# Side-chain substitutions in a nanobody directed at the ribonuclease VapC

The site considered here on the bacterial ribonuclease VapC posed a problem of mixed chemistry. Its helices presented leucine and valine side chains among serines, threonines and charged residues, beside a loop rich in arginine. A nanobody covering this surface had to bury nonpolar groups without leaving polar ones stripped of water and short of partners.

Target sequence: MIFVDTSVFMYAVGREHPLRQSARDFLEHSVEARSRLVTSAEVLQELLHAYIPADRITTLDAALTLARSLTEVWSVEEADVVHARTLADRHRALGARDLIHLACCQRRGVTEIKTFDRALASAFG

Starting nanobody sequence: QVQLVESGGGLVQAGGSLRLSCAASGFTFGIPDIAWFRRAPGKEREFVAYIFDILGITEYTDSVKGRFTISRDHAKNTVSLQMNSLRPEDTAVYYCAKSKYATSPDYDYWGQGTRVTVSA

All structures and outcomes were computed, so the rankings reflect predicted interfaces and not measured affinities. Residues are numbered sequentially along each chain, without an antibody numbering scheme.

In the starting model, CDR1 and CDR2 lay against the target's helices, while CDR3 reached the Arg34 loop and the segment from Ser69 to Glu72. Each variant was made from the best design so far and compared with it, and its substitutions were kept only if it ranked better.

## Lys100Asn, Tyr101Leu and Ala102Asn

In CDR3, Lys100 grazed target Arg68 and Ser69, Tyr101 rested on target Thr71 and Glu72, and Ala102 shared a main-chain hydrogen bond with target Ser69. Replacing all three gave a variant that ranked far worse. It could not be placed reliably on the target. Loss of the aromatic ring or crowding at position 102 may have contributed.

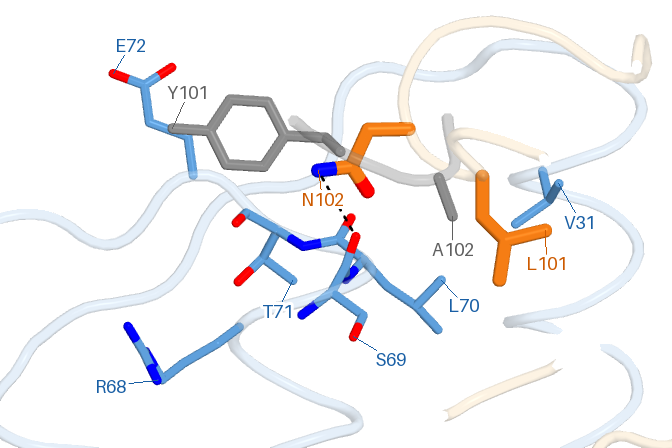
Ala102Asn and Tyr101Leu near target Ser69, Thr71 and Glu72, with old side chains in gray, new ones in orange and target residues in blue. The close-ups each come from a single predicted structure, whose polar contacts are dashed; the description keeps to bonds found in a majority of the models.

## Phe52Val

Phe52 of CDR2 lay against target Leu66, Ser69 and Leu70. With valine there, the nanobody was expected to be a weaker binder, and its position became uncertain. Valine is also nonpolar, so the loss probably reflected a side chain too short to cover the two leucines.

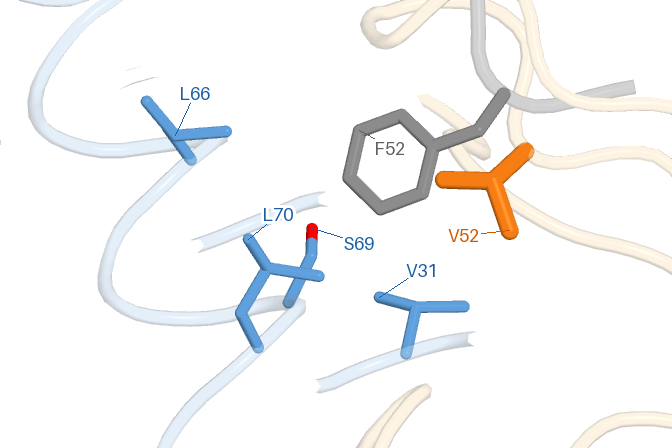
Phe52Val beside target Val31, Leu66, Ser69 and Leu70.

## Phe29Tyr, Ala102Gly and Thr103Asn

Phe29 of CDR1 touched target Asp61, Leu64 and Arg68, and its backbone bonded to Thr65. In CDR3, Ala102 bonded to target Ser69, while Thr103 sat among target Ser30, Val31, Arg34 and Leu37 and hydrogen-bonded to the Ser35 backbone. The variant came out far behind in the prediction. No dependable binding geometry emerged, and the effects of the added hydroxyl, the flexible glycine and the new amide could not be separated.

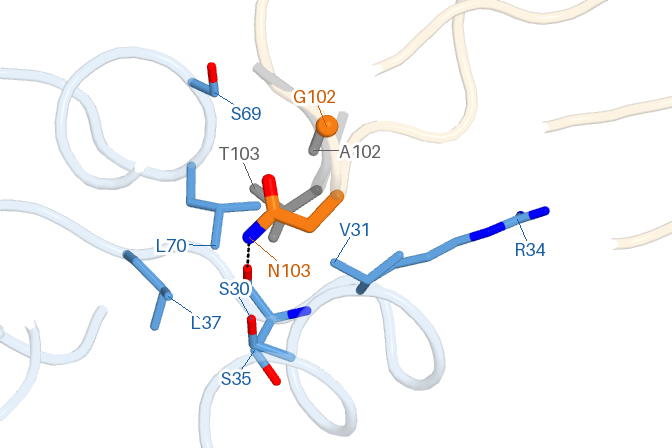
Thr103Asn and Ala102Gly near target Val31, Arg34, Ser35 and Ser69.

## Ile54Glu and Ala102Gln

Ile54 of CDR2 contacted target Thr65 and Leu66 and bonded through its backbone to Arg24, while Ala102 held CDR3 against target Ser69. The modelled interface deteriorated sharply, leaving no trustworthy contacts to inspect. A carboxylate beside a leucine could have been costly, as could a long side chain where two backbones met.

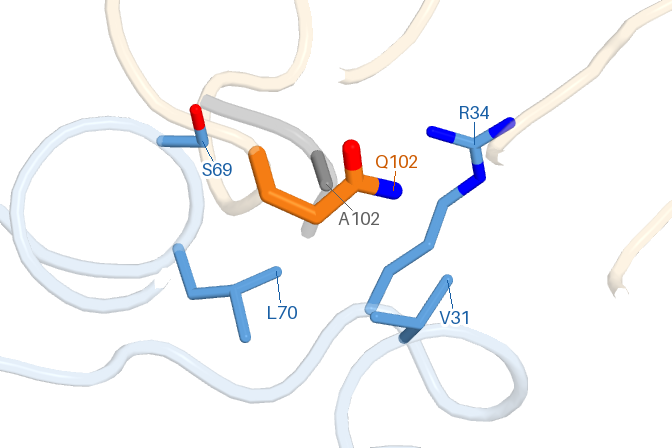
Ala102Gln with target Val31, Arg34, Ser69 and Leu70.

## Ile57Lys, Lys98Leu and Tyr101Gln

Ile57 of CDR2 leaned on target Glu28. In CDR3, Lys98 only brushed target Ser69, and Tyr101 covered target Thr71 and Glu72. This combination ranked far worse. The complex was poorly defined, and any attraction between the new lysine and target Glu28 was presumably outweighed, perhaps by lost packing.

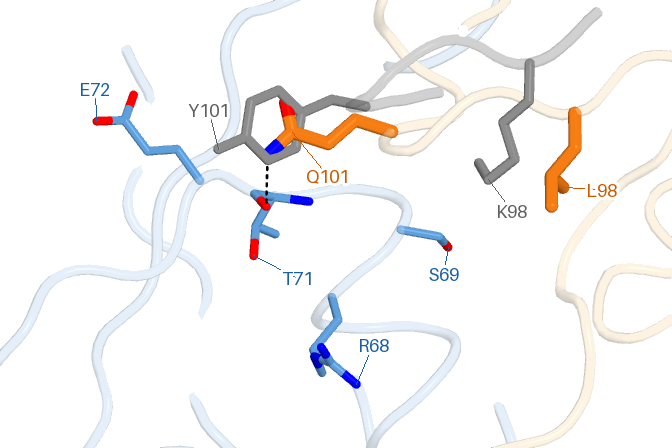
Tyr101Gln and Lys98Leu near target Arg68, Ser69, Thr71 and Glu72.

## Pro32His, Lys98Leu and Pro105Tyr

Pro32 of CDR1 met target Thr65 and Ser69, Lys98 lay at the edge of that serine, and Pro105 of CDR3 rested against target Arg34. A much weaker binder was predicted, with no settled orientation. Removing two prolines may have loosened both loops, although the bulkier replacements or the lysine substitution could also have been responsible.

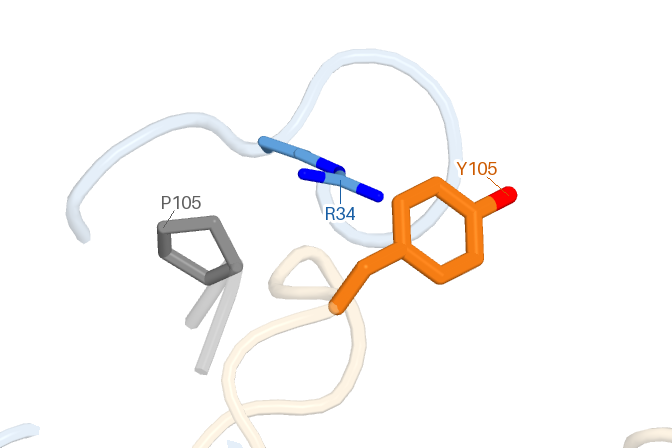
Pro105Tyr beside target Arg34, with the variant superimposed on the earlier design's pose.

## Leu55Ile and Tyr101Asp

Leu55 of CDR2 bridged target Leu27 and Leu66, and Tyr101 lay over target Thr71 and Glu72. The pair of substitutions fell far behind in the prediction, and the new contacts could not be assigned. Aspartate would have replaced a broad ring with a negative charge near target Glu72, a plausible penalty, but the altered branching at position 55 was not tested alone.

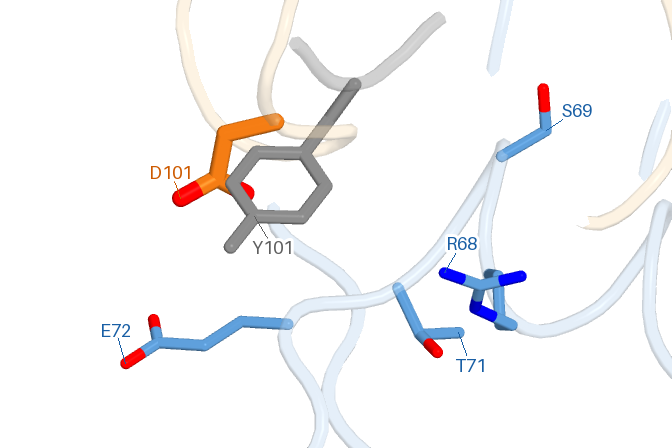
Tyr101Asp near target Thr71 and Glu72, with the variant overlaid on the earlier design's pose.

## Pro32Leu and Thr103Asn

Pro32 touched target Thr65 and Ser69, while Thr103 nestled against target Ser30, Val31, Arg34 and Leu37 and bonded to the Ser35 backbone. This variant ranked better and became the best design so far.

Leu32 contacted target Thr65 and Leu66, while binder Ile54 lost both of those contacts and Leu55 lost the one to Leu66. Asn103 lay against target Leu70 and hydrogen-bonded to the backbones of both Ser35 and Leu70. An amide can donate and accept hydrogen bonds, which probably suited it to linking these segments, and leucine offered the helix more nonpolar surface. Neither substitution could be credited alone, but the earlier setback involving Thr103Asn evidently had not ruled out asparagine.

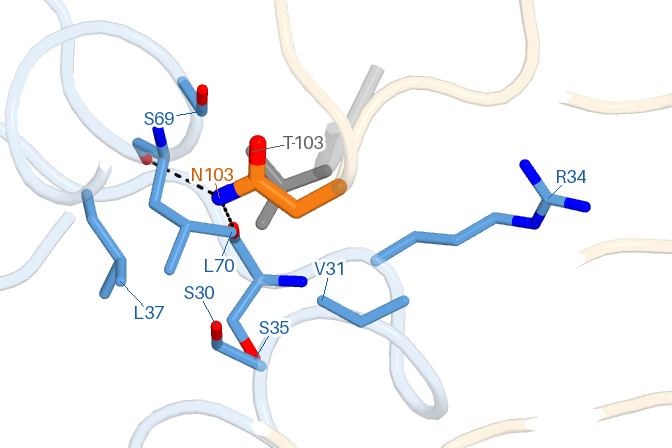
Thr103Asn among target Val31, Arg34, Ser35, Leu37 and Leu70.

## Asn103Glu

Binder Asn103 linked the backbones of target Ser35 and Leu70. With glutamate in its place, the modelled interface deteriorated severely and no reliable arrangement remained. Glutamate is longer, charged and unable to donate a side-chain hydrogen bond, so it was probably a poor partner for backbone carbonyls.

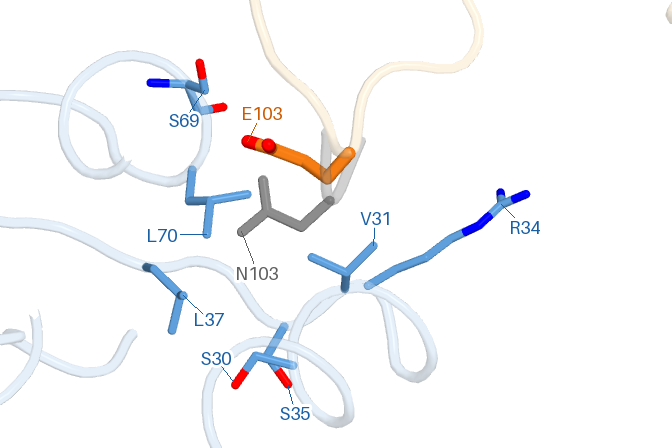
Asn103Glu near target Ser35, Leu37 and Leu70.

## Asp53Glu, Ser104Arg and Pro105Asp

Asp53 of CDR2 had no persistent target contact. In CDR3, Ser104 skimmed target Arg34, and Pro105 rested on it. The variant came out ahead in the prediction, and all three substitutions were carried forward.

Arg104 formed a salt bridge with target Glu72, despite approaching the like charge of target Arg36. Asp105 stayed against target Arg34 and added a salt bridge to it, while Glu53 found no steady partner. Charge pairing was a likely source of the gain, though this variant could not show whether both bridges helped.

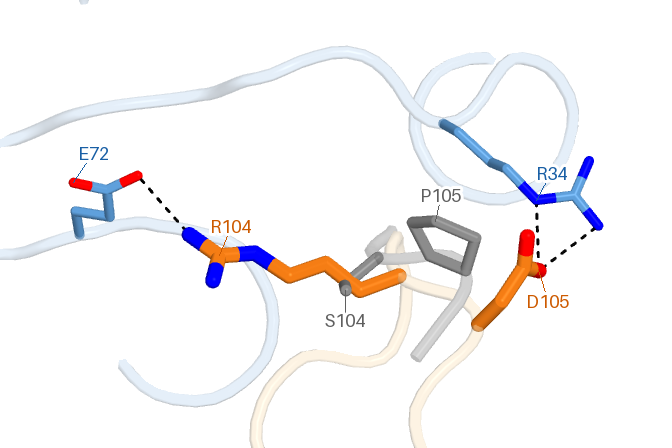
Ser104Arg and Pro105Asp with target Arg34 and Glu72.

## Leu55Tyr, Tyr101Leu and Asn103Phe

Leu55 now touched target Arg24, Leu27 and Glu28, Tyr101 covered target Thr71 and Glu72, and Asn103 bonded to target Ser35 and Leu70. The resulting nanobody was expected to be a far weaker binder. Its placement was unresolved. Phenylalanine could not have reproduced the amide's hydrogen bonds, and the other substitutions may have disturbed the fit further.

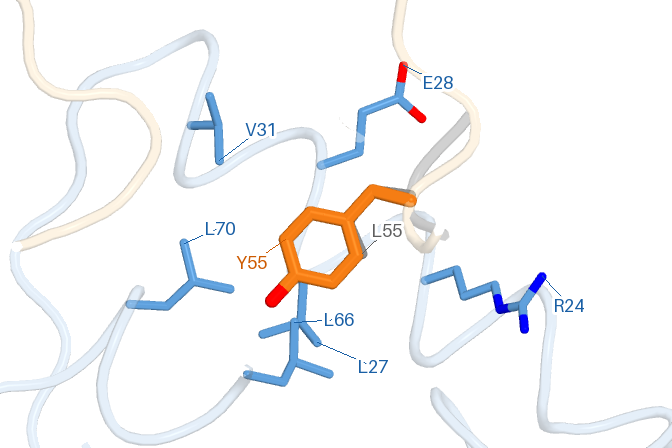
Leu55Tyr near target Arg24, Leu27 and Glu28, with the variant superimposed on the earlier design's pose.

## Ile54Trp

Ile54 contacted target Val13, and its backbone bonded to target Arg24. The tryptophan variant ranked worse. The indole reached target Ala12, Val13, Arg24 and Leu66, but binder Leu55 lost its contact with Arg24.

In CDR3, Ala102 gained contact with target Leu70, and Arg104 bonded to the target Val31 backbone while nearing the positive charge of Arg34. The hydrogen bonds from Ala102 to target Ser69 and from Asn103 to target Ser35 disappeared. The large ring apparently gained local packing at the expense of alignment elsewhere.

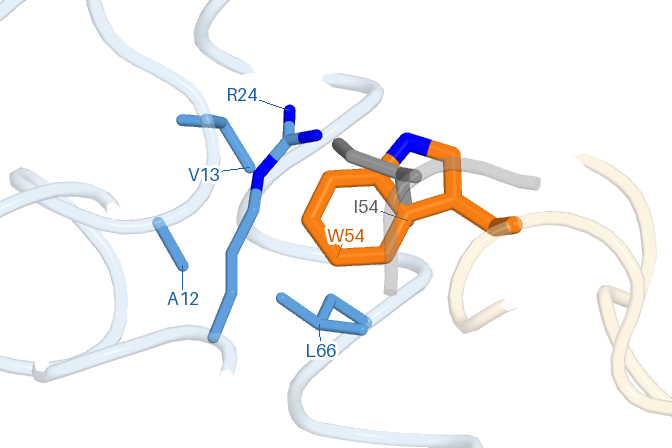
Ile54Trp among target Ala12, Val13, Arg24 and Leu66.

## Asp105Pro

Asp105 lay against target Arg34 and formed a salt bridge with it. When the original proline was restored, the modelled interface improved, and this became the best design so far. Pro105 kept the contact without the charge pair. Its ring may have held CDR3 in a shape worth more than the salt bridge. The result also suggested that the earlier gain had come from Ser104Arg or, less directly, Asp53Glu.

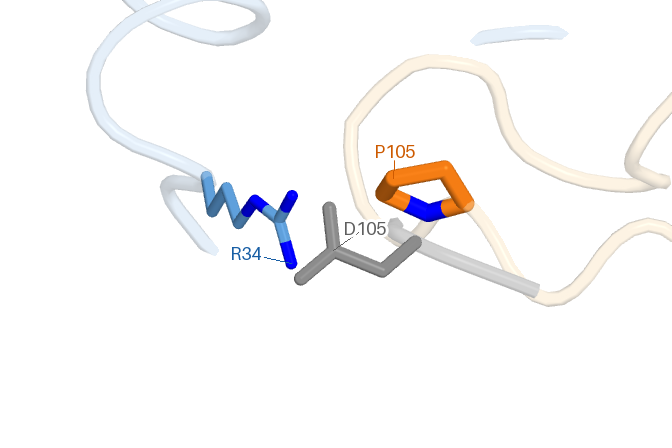
Asp105Pro beside target Arg34.

## Ile34Met, Arg104Leu and Pro105Asp

Binder Ile34 in CDR1 made no consistent target contact, Arg104 paired with target Glu72, and Pro105 rested on target Arg34. The prediction put this variant far behind. Neither Met34 nor Leu104 engaged the target steadily, and Asn103 lost its hydrogen bond and packing with target Leu70, although Asp105 regained its salt bridge. Losing the Glu72 pairing probably added to the cost of removing proline.

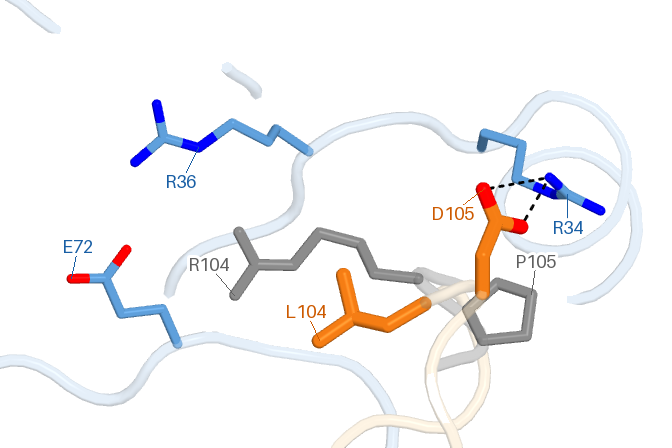
Arg104Leu and Pro105Asp with target Arg34, Arg36 and Glu72.

## Asp33Gly

Asp33 of CDR1, initially hydrogen-bonded to target Ser69, by now made only marginal contact with it. Glycine was expected to give a weaker binder. Gly33 had no lasting contact. Binder Phe29, Phe52 and Leu55 gained contacts with target Arg68, Ser69 and Leu66, respectively, and Leu55 left target Glu28. These shifts did not explain the result, which might have reflected a more flexible loop.

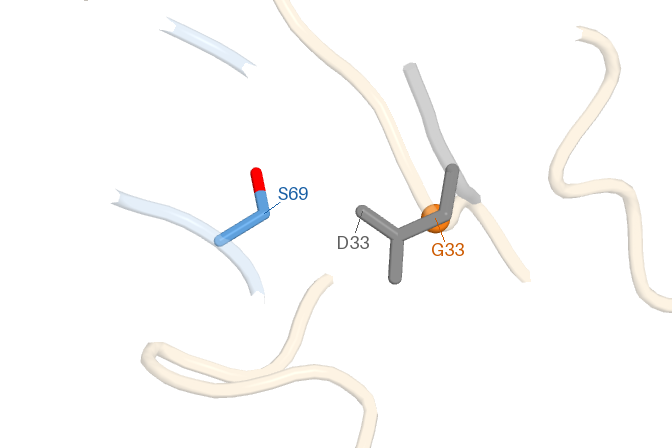
Asp33Gly beside target Ser69.

## Leu32Pro, Arg104Ser and Pro105Asp

Leu32 covered target Thr65 and Leu66, Arg104 paired with target Glu72, and Pro105 touched target Arg34. The variant ranked far worse. Pro32 reached only Thr65, Ser104 scarcely met Arg34, and Asp105 again formed its salt bridge.

In CDR2, Ile54 moved from target Val13 back to Thr65 and Leu66, and Leu55 exchanged target Arg24 and Glu28 for Leu66. The loss was consistent with useful roles for Leu32 and Arg104, without isolating either.

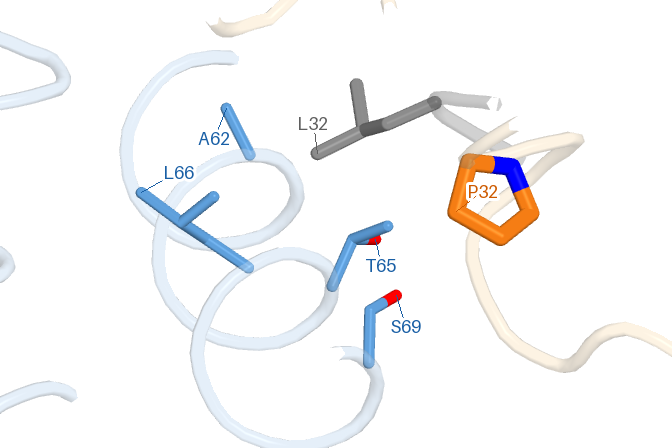
Leu32Pro near target Ala62, Thr65, Leu66 and Ser69.

## Phe29Tyr and Ala102Gly

Phe29 lay on target Asp61 and Leu64 with a backbone bond to Thr65, and Ala102 retained its main-chain bond to target Ser69. The modelled interface deteriorated greatly, and the nanobody could not be positioned with any certainty. The same pair had accompanied Thr103Asn earlier and probably accounted for that setback too. Either a poorly accommodated hydroxyl or a loosened CDR3 backbone could have been the cause.

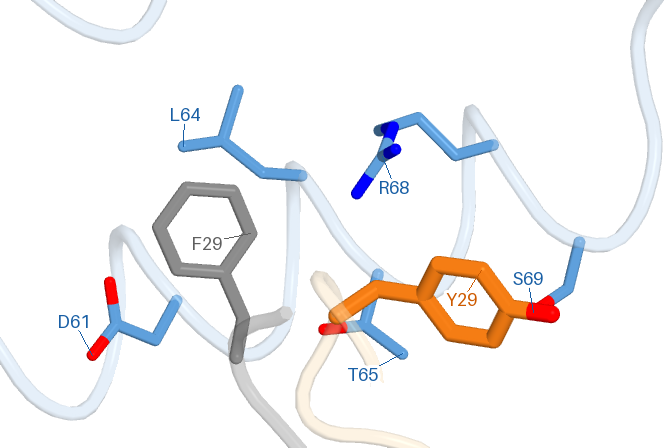
Phe29Tyr near target Asp61, Leu64 and Thr65, with the variant overlaid on the earlier design's pose.

## The resulting design and the preferences of the site

The best design overall was the one produced by Asp105Pro. It differed from the start by Pro32Leu, Asp53Glu, Thr103Asn and Ser104Arg, ranked far better than the start, and had a confidently predicted interface.

Final nanobody sequence: QVQLVESGGGLVQAGGSLRLSCAASGFTFGILDIAWFRRAPGKEREFVAYIFEILGITEYTDSVKGRFTISRDHAKNTVSLQMNSLRPEDTAVYYCAKSKYANRPDYDYWGQGTRVTVSA

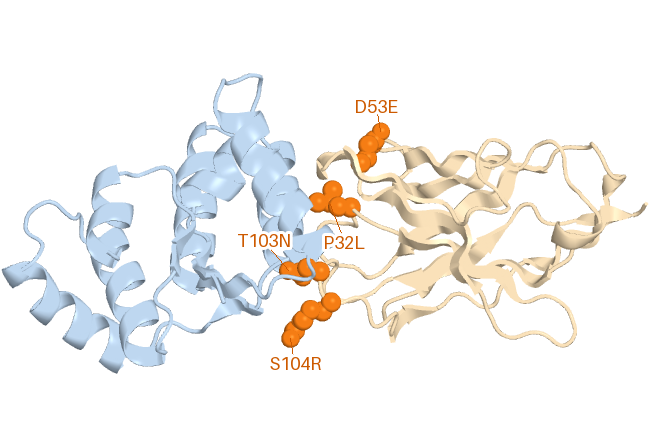
The final complex, with the target in pale blue, the nanobody in pale orange and side chains that differ from the start as orange spheres.

Against the target's helices, the predictions favored nonpolar side chains of suitable size. Binder Phe29 covered target Leu64, Leu32 and Phe52 shared target Leu66, and Ile54, Leu55 and Ile57 extended the contact to target Val13, Leu27 and Val31. Single substitutions argued against shrinking position 52 to valine, enlarging position 54 to tryptophan or replacing Asp33 with glycine.

In CDR3, the predictions favored hydrogen bonds to the target backbone, made by the main chain of Ala102 and a neutral amide at position 103. These were flanked by an aromatic Tyr101 and a positive Arg104 at target Glu72, and by a rigid Pro105 at target Arg34. Every variant that altered binder position 29, 101 or 102 ranked far worse, though always with other substitutions present. The evidence was more direct against glutamate at position 103 and aspartate at position 105, where proline was preferred even at the price of a salt bridge.